A nanobody against a Mesorhizobium LuxR-type protein

The target was an HTH luxR-type domain-containing protein from an unclassified Mesorhizobium.

Target sequence, possibly one domain of the protein: MLFAQSTIFGANGCGAETMERPPIEEIPNLSTRERECILWTARGKSSWEMGKILNISENTVNFHMKNVMRKLGAGSRTVAAIKAVSFGILELEEVVTATELSSGDD

Starting nanobody, numbered sequentially along the chain: QVQLQESGGGLVQPGGSLRLSCAASGSISSIAAMGWYRQPPGKQREWVATIDSEGNTDYADSVKGRFAISRDNAKNTVYLQMNDLKPEDTAVYYCNADSKRGESWGQGTQVTVSS

Computed backbone of the complex, before any changes:
């Protein structure tokens, strides 16, 4: 878990054996709401949808997402979600599994 | 539940200043962000400013550089310093708190900017 970052990307591809997760003090501290917002963003939800899910206003969702993007150094929500997984803030399984939930008992 | 009490509204001339206060009580440990909205006469409520527990702030473009939101954690109070007030700032100002159980709203305080 501590070394989940980049092992897949750099492992034996071109000799990038320094692909470690940043030290814990360099991992941005997201608030509980910020983590919830980036998780639902990674699952493909709009700010309006997240507001309904989290029972907060769309404006407050946008505020949290702006902070998340700043803390992660991301220029887009997509990059923010990727970085959140890379830093170990989100687990890839919790994002990918939820994205595939439309495959219920059809 | 979170209860919000606004104060500090009033009548002021253009170019003047007011400071609004919003005291939060009740289940305040769950508050993630607080902010101010306003409802001008005959118009829909619009967002003004937001502050979180870490001190991050954001503002509507119409008030940037004139309004400043701040907080006093010891008093569980959020302030809106309004400078260089204009007639278009006339509105009922509402405090808002975002918590895990949803939004809470105050009853509003009237701000009137008139010559």
């Amino acid at each position: 878990m501590l070394f989940a970052q980049s092992t897949i990307f750099g492992a034996n591809g071109c000799g990038a054996e320094t692909m470690e997760r940043p030290p814990i003090e360099e991992i941005p501290n997201l608030s509980t709401r910020e983590r919830e917002c980036i998780l639902w963003t990674a699952r493909g939800k709009s700010s309006w949808e997240m507001g309904k899910i989290l029972n907060i206003s769309e404006n407050t969702v946008n505020f949290h997402m702006k902070n998340v993007m700043r803390k992660l150094g991301a220029g887009s929500r997509t990059v923010a979600a990727i970085k959140a997984v890379s830093f170990g803030i989100l687990e890839l399984e919790e994002v990918v599994t939820a994205t595939e939930l439309s495959s219920g008992d059809d | 539940q979170v209860q919000l009490q606004e104060s500090g509204g009033g009548l002021v001339q253009p170019g003047g200043s007011l400071r609004l206060s919003c005291a939060a009580s009740g289940s305040i440990s769950s508050i993630a962000a607080m902010g101010w909205y306003r409802q001008p006469p005959g118009k829909q409520r619009e967002w003004v400013a937001t502050i979180d527990s870490e001190g991050n702030t954001d503002y509507a473009d119409s008030v940037k550089g004139r309004f400043a939101i701040s907080r006093d954690n010891a008093k569980n109070t959020v302030y809106l310093q309004m400078n260089d007030l204009k007639p278009e700032d006339t509105a009922v100002y509402y405090c808002n708190a975002d918590s895990k159980r949803g939004e809470s709203w105050g009853q509003g305080t009237q701000v009137t900017v008139s010559s």

All structures and changes in binding described here were predicted, and none was measured.

The first mutant, D52E+D58E+E103D, greatly reduced predicted binding relative to the starting design, which remained the current lead. The binder's Asp52 and Asp58, in CDR2, had rested against target Phe63, with Asp58 also forming a salt bridge to target Lys66. Glu103, in CDR3, had lain against target Ser57. The mutant could not be placed reliably on the target. Since every swap preserved charge, side-chain length probably mattered at one or more of these sites.

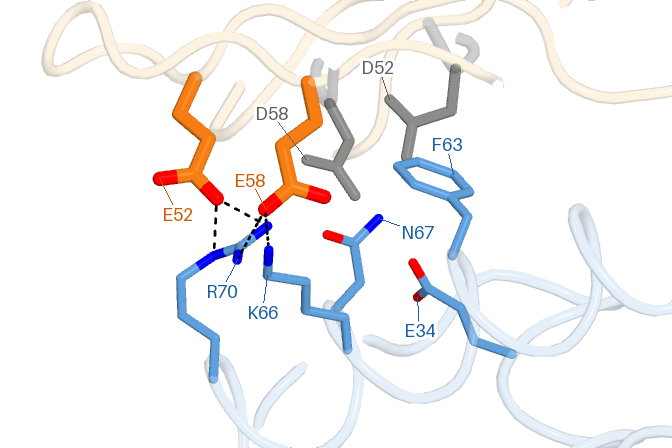
D58E and D52E are shown with old side chains in gray, new ones in orange and target residues, including Glu34, Phe63 and Lys66, in blue. Each close-up shows one of several predicted models, with close polar atoms joined by dashes; some don't hold up in repeat predictions, and the text doesn't count them.

With N56L+D98S+R101N in place, the modelled binder appeared to fall far short of the current lead. Asn56 in CDR2 had touched target Asn67 and hydrogen-bonded to target Arg70, a bond that a leucine side chain cannot make. In CDR3, Asp98 had fitted against target Ile56 and Thr60, while Arg101 only grazed target Asn55. No dependable structure emerged to distinguish among these possible losses.

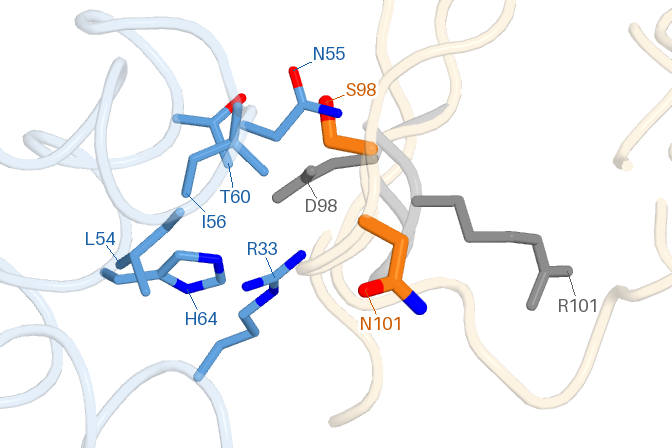
D98S and R101N are overlaid on the lead's pose near target Asn55, Ile56 and Thr60.

Against the current lead, A32S+D52N likely lost on binding, by a wide predicted margin. Ala32 in CDR1 had sat against target Arg33, and binder Asp52 had lain on target Phe63, close to the like charge of target Glu34. Both swaps were chemically mild, and with the mutant's position uncertain, the contacts did not explain the loss.

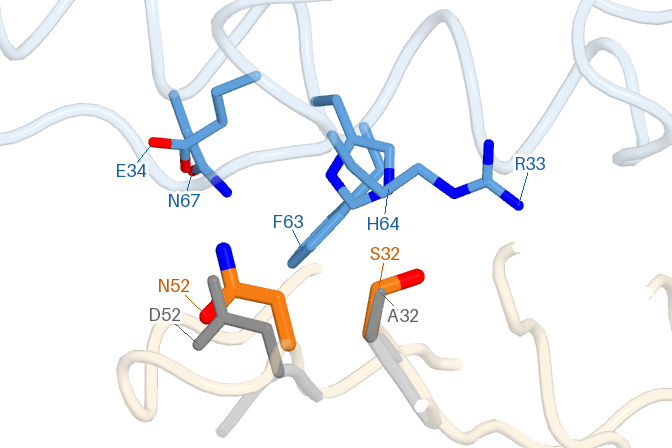
D52N and A32S are superimposed on the lead's pose beside target Arg33, Glu34 and Phe63.

The computed effect of G102K, in CDR3, was to weaken binding. Lysine, like glycine before it, only brushed target Asn55. Elsewhere, framework Tyr37 gained a hydrogen bond to target Ser57, and binder Asp98 gained a salt bridge to target Arg33 and a hydrogen bond to target His64. Binder Asn56, however, slipped off target Asn67. Added polar contacts were thus no guarantee of a better design.

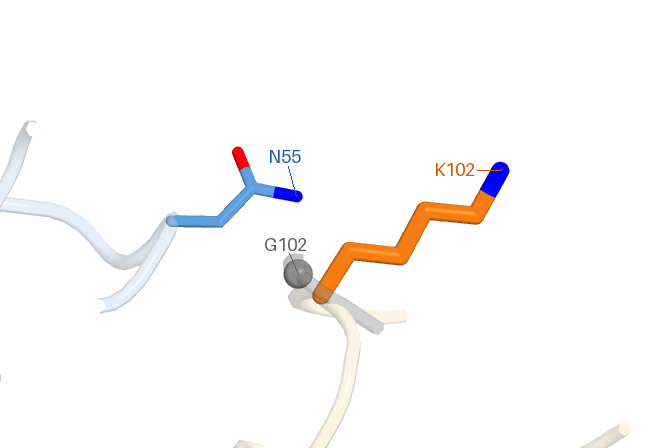
G102K is shown beside target Asn55.

Carrying E54W in CDR2, the binder was predicted to underperform the current lead badly. Its Glu54 had formed a salt bridge with target Lys71 despite lying near target Glu34. The tryptophan mutant found no convincing placement, which suggested that losing the bridge, adding a bulky ring, or both outweighed any relief from repulsion.

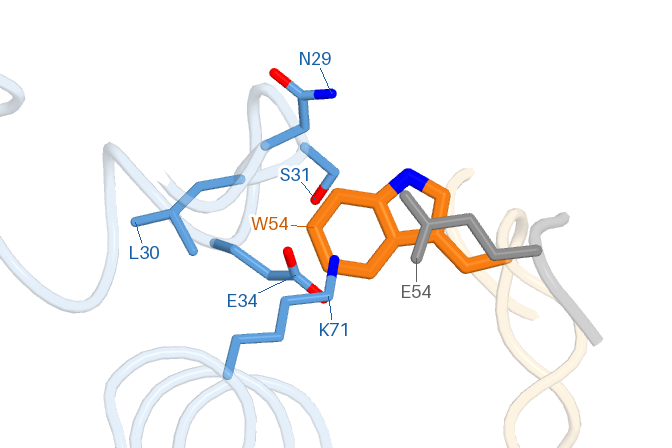
E54W is laid onto the lead's pose near target Glu34 and Lys71.

A32S+N56D was expected to lose to the current lead on binding. The binder's Ser32 kept alanine's contact with target Arg33. Its Asp56 replaced the contact with target Asn67 and the hydrogen bond to target Arg70 with salt bridges to Arg70 and Lys71, but also came close to target Glu34. With binder Asp52 and Glu54 already near that carboxylate, crowded negative charge may have cancelled the benefit, although neither swap was isolated.

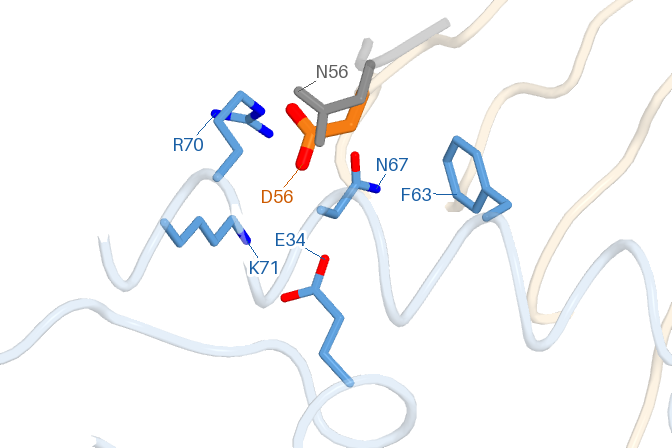
N56D is shown among target Glu34, Asn67, Arg70 and Lys71.

The A32Y+D98N mutant lowered predicted binding relative to the current lead. It put a large ring where binder Ala32 had met target Arg33, and removed the charge of binder Asp98 beside target Ile56 and Thr60. Either crowding or lost charge could have been responsible, but the modelled complex was too uncertain to tell.

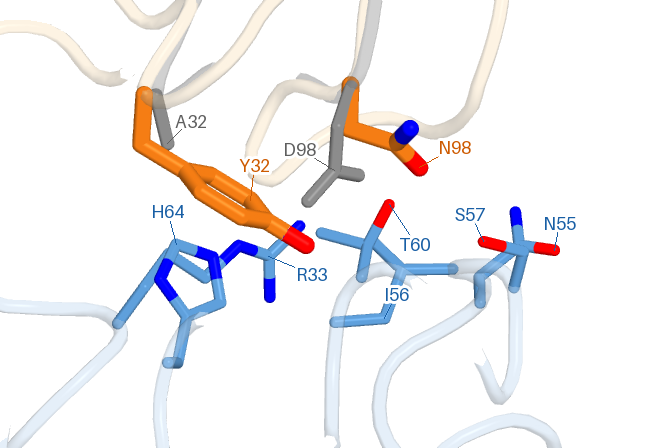
D98N and A32Y are overlaid on the lead's pose near target Arg33, Ile56 and Thr60.

With D52I+N56S+G102A, the binder appeared far weaker than the current lead in the predictions. Isoleucine brought a branched hydrocarbon to the site between target Phe63 and Glu34, serine shortened the side chain that had reached target Arg70, and alanine added a methyl group near target Asn55. No clear binding mode remained from which to assign the loss.

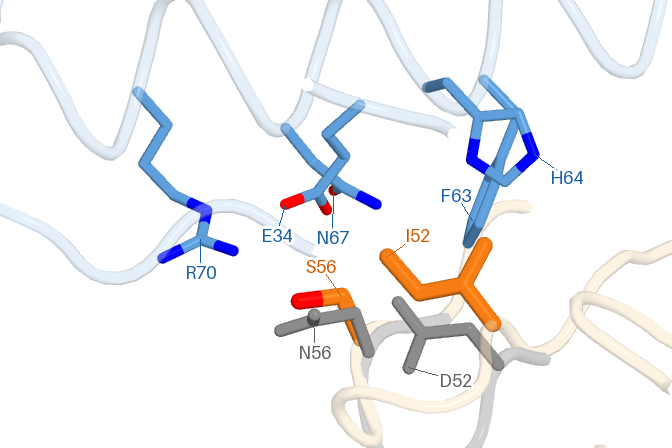
D52I and N56S are superimposed on the lead's pose beside target Glu34, Phe63 and Arg70.

Set against the current lead, A32N+D52S+G102F likely lost heavily on computed binding. The swaps enlarged the binder's small residues next to target Arg33 and Asn55 and trimmed the one lying on target Phe63. A poorer steric fit was plausible, though no trustworthy arrangement of the complex was available to support it.

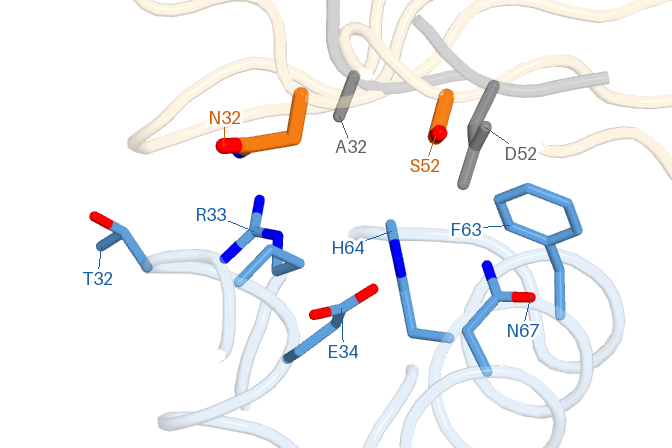
D52S and A32N are shown near target Arg33, Glu34 and Phe63.

The N56D+T57S+K100E mutant improved predicted binding and became the current lead. Binder Asp56 formed a salt bridge with target Arg70, this time without approaching target Glu34, although the contact with target Asn67 lapsed. The binder's Ser57 grazed target Phe63 as threonine had, and Glu100 in CDR3 stayed lightly in touch with target Arg33 while leaving target Leu54. Replacing a positive charge with a negative one near that arginine may have helped, but no swap could be credited alone. Binder Tyr37 also bonded to target Ser57, and binder Asp98 to target Arg33 and His64. Those same gains had accompanied the weaker G102K, so they were unlikely to be the whole explanation.

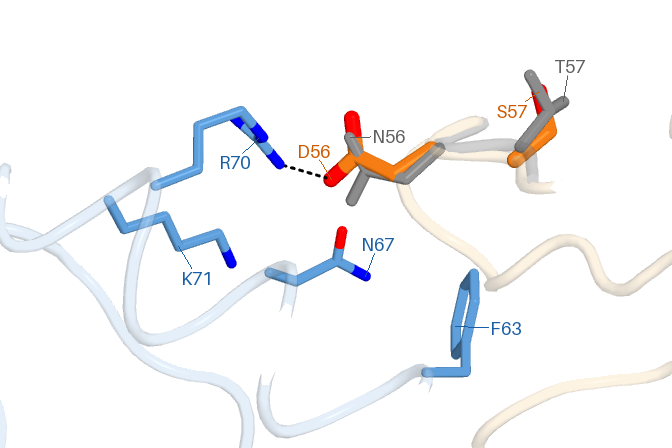
N56D and T57S are shown with target Phe63, Asn67 and Arg70.

With D52N added, the modelled binder appeared to outbind the current lead, and the swap was carried forward. Binder Asp52 had been lying on target Phe63 and hydrogen-bonding to target Asn67, but close to target Glu34. Asparagine, similar in shape and uncharged, kept the Phe63 contact and gave up the hydrogen bond, while binder Asp56 settled against Asn67. Relief of repulsion was the probable benefit. The same swap had fared very poorly alongside A32S in the starting design, so its value seemed to depend on the surrounding sequence.

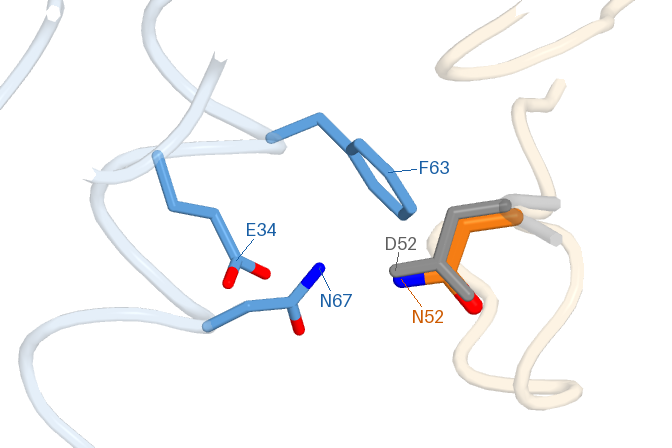
D52N is shown beside target Glu34, Phe63 and Asn67.

Against the current lead, A32S+S99T likely won on predicted binding, and it took over as lead. Binder Ser32 still leaned on target Arg33, and Thr99 in CDR3 retained a backbone hydrogen bond to that residue. The new contact lay elsewhere, in a hydrogen bond from binder Glu103 to target Thr60, perhaps reflecting a small adjustment of CDR3. A32S had also appeared in two weaker mutants, so serine could not be considered favorable in itself.

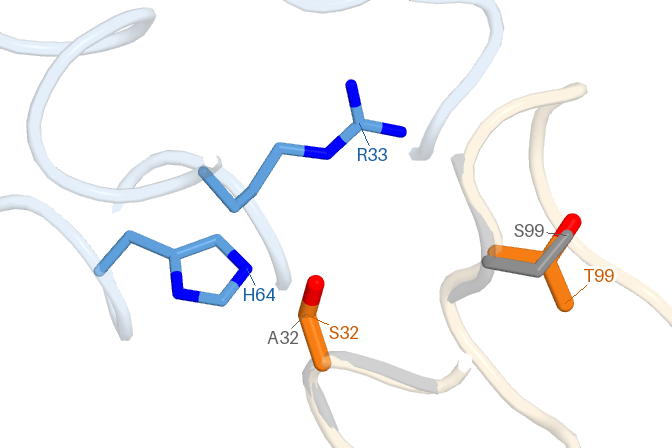
A32S and S99T are shown with target Arg33 and His64.

The computed effect of D56G+D58M was a steep drop in binding. The swaps removed the binder carboxylates paired with target Arg70 and Lys66, on side chains that had also rested against target Asn67 and Phe63. The mutant had no reliable docked position, consistent with this basic stretch of target helix needing acidic partners.

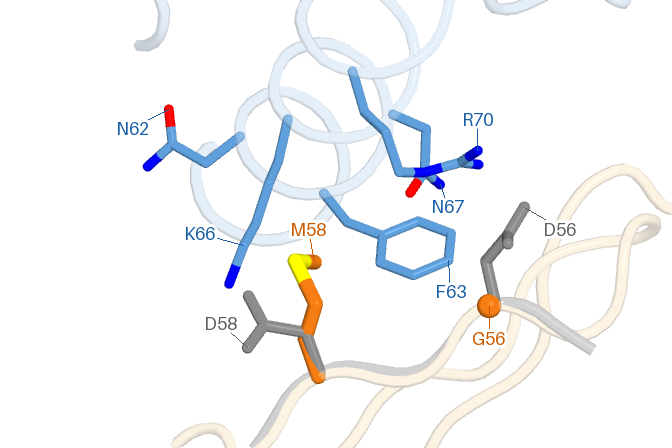
D58M and D56G are laid onto the lead's pose near target Phe63, Lys66 and Arg70.

With S32V+R101V+G102K in place, the binder was predicted to trail the current lead by a long way. Its Val32 still met target Arg33, but Val101 lacked the backbone hydrogen bond that arginine had made to target Asn55, and Lys102 made only glancing contacts. Binder Asp98 came away from target Ile56, and binder Glu103 lost packing and a hydrogen bond at target Ser57. These wider losses suggested a shifted CDR3, as might follow from replacing a flexible glycine or introducing a branched valine.

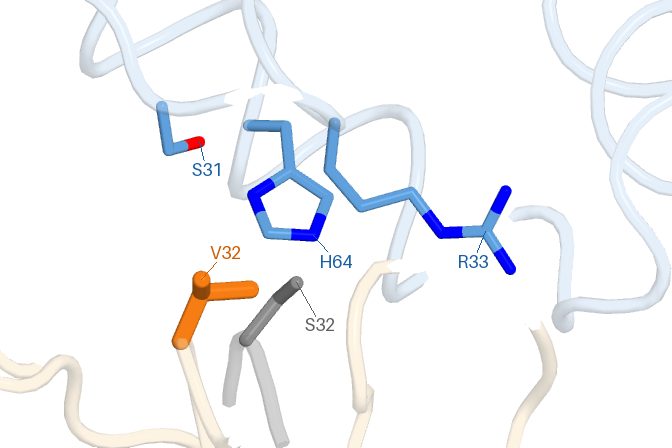
S32V is shown near target Ser31, Arg33 and His64.

T99S+E103L was expected to lose to the current lead by a large margin. Binder Ser99 preserved the backbone bond to target Arg33. Binder Leu103 kept both the main-chain bond with target Asn55 and the packing against target Ile56 and Ser57, but could not reproduce glutamate's hydrogen bonds to target Thr60 and to the side chain and backbone of target Ser57. Those bonds were the likeliest cost, although the reversal at position 99 may have contributed.

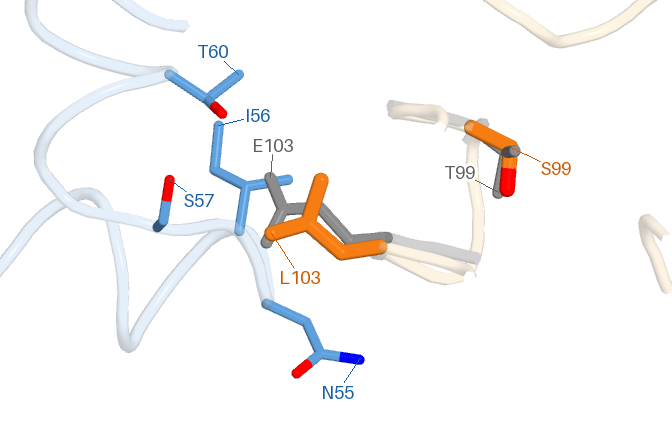
E103L and T99S are shown with target Asn55, Ile56, Ser57 and Thr60.

The D98Q+G102L mutant sharply reduced predicted binding. Binder Asp98 had been nestled against target Arg33, Ile56 and Thr60, with a salt bridge to the arginine and a hydrogen bond to target His64. Glutamine lengthened and neutralized that side chain, while leucine added bulk where binder Gly102 skimmed the target's Arg33 and Leu54 to Ile56. Either swap could have upset CDR3, and the mutant's placement was unresolved.

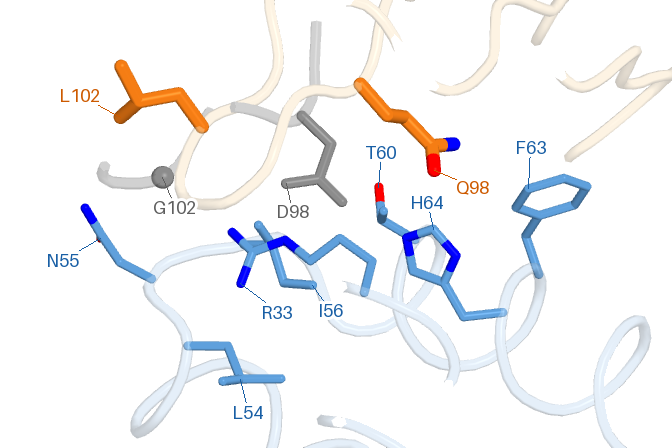
D98Q and G102L are overlaid on the lead's pose among target Arg33, Ile56, Thr60 and His64.

With D56G alone, the modelled binder appeared to fall far below the current lead. The salt bridge to target Arg70 and the packing against target Asn67 both vanished, leaving glycine in faint contact with target Phe63. Removing this side chain was therefore enough for a large predicted loss even with binder Asp58 intact.

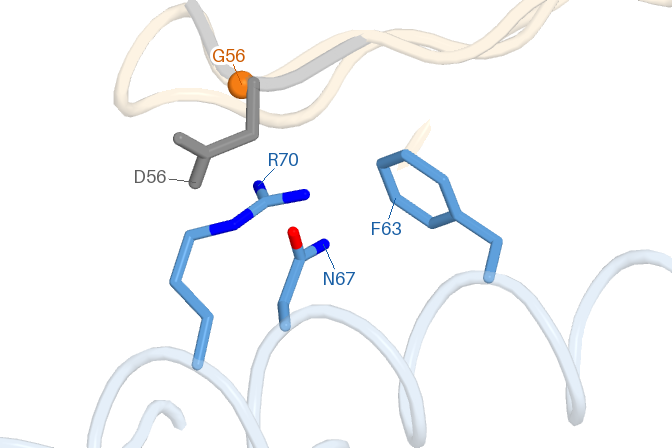
D56G is shown beside target Phe63, Asn67 and Arg70.

The best design overall carried A32S+D52N+N56D+T57S+S99T+K100E. It was predicted to bind far better than the starting nanobody, through a confidently modelled interface.

Final sequence: QVQLQESGGGLVQPGGSLRLSCAASGSISSISAMGWYRQPPGKQREWVATINSEGDSDYADSVKGRFAISRDNAKNTVYLQMNDLKPEDTAVYYCNADTERGESWGQGTQVTVSS

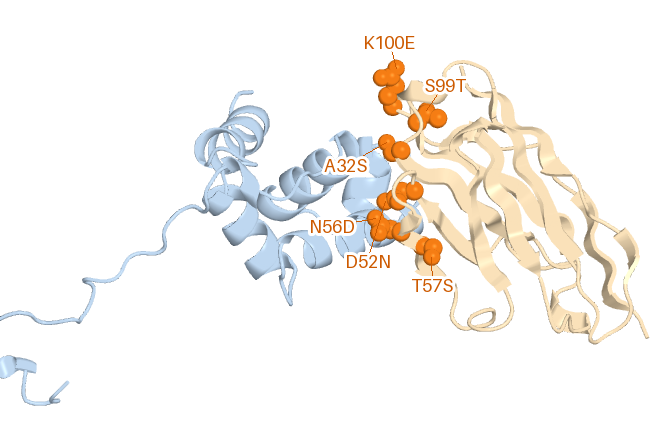
The whole final complex is shown with the target in pale blue, the binder in pale orange and the side chains that differ from the start as orange spheres.

Taken together, the predictions favored an acidic CDR2 facing the target's basic helix, with binder Glu54, Asp56 and Asp58 paired to target Lys71, Arg70 and Lys66, respectively. Target Phe63 was surrounded by the binder's Ala33, Thr50, Asn52 and Asp58. Once Asp56 and its accompanying swaps were present, neutral asparagine was preferred to aspartate at binder position 52, near target Glu34. In CDR3, the favored design kept Asp98 for target Arg33 and His64, and Glu103 for target Ser57 and Thr60, supported by backbone bonds from binder Thr99 and Arg101. Framework Tyr37 and Trp47 met target Ser57 and Asn59.

The predictions went against mutants that removed the binder's carboxylates at positions 54, 56, 58, 98 or 103, replaced its Gly102, or put anything larger than serine at its position 32. Single swaps supported this for positions 54, 56 and 102, while the rest was inferred from combinations. On the whole they favored acidic side chains with a basic or hydrogen-bonding partner in reach, without a build-up of negative charge around target Glu34.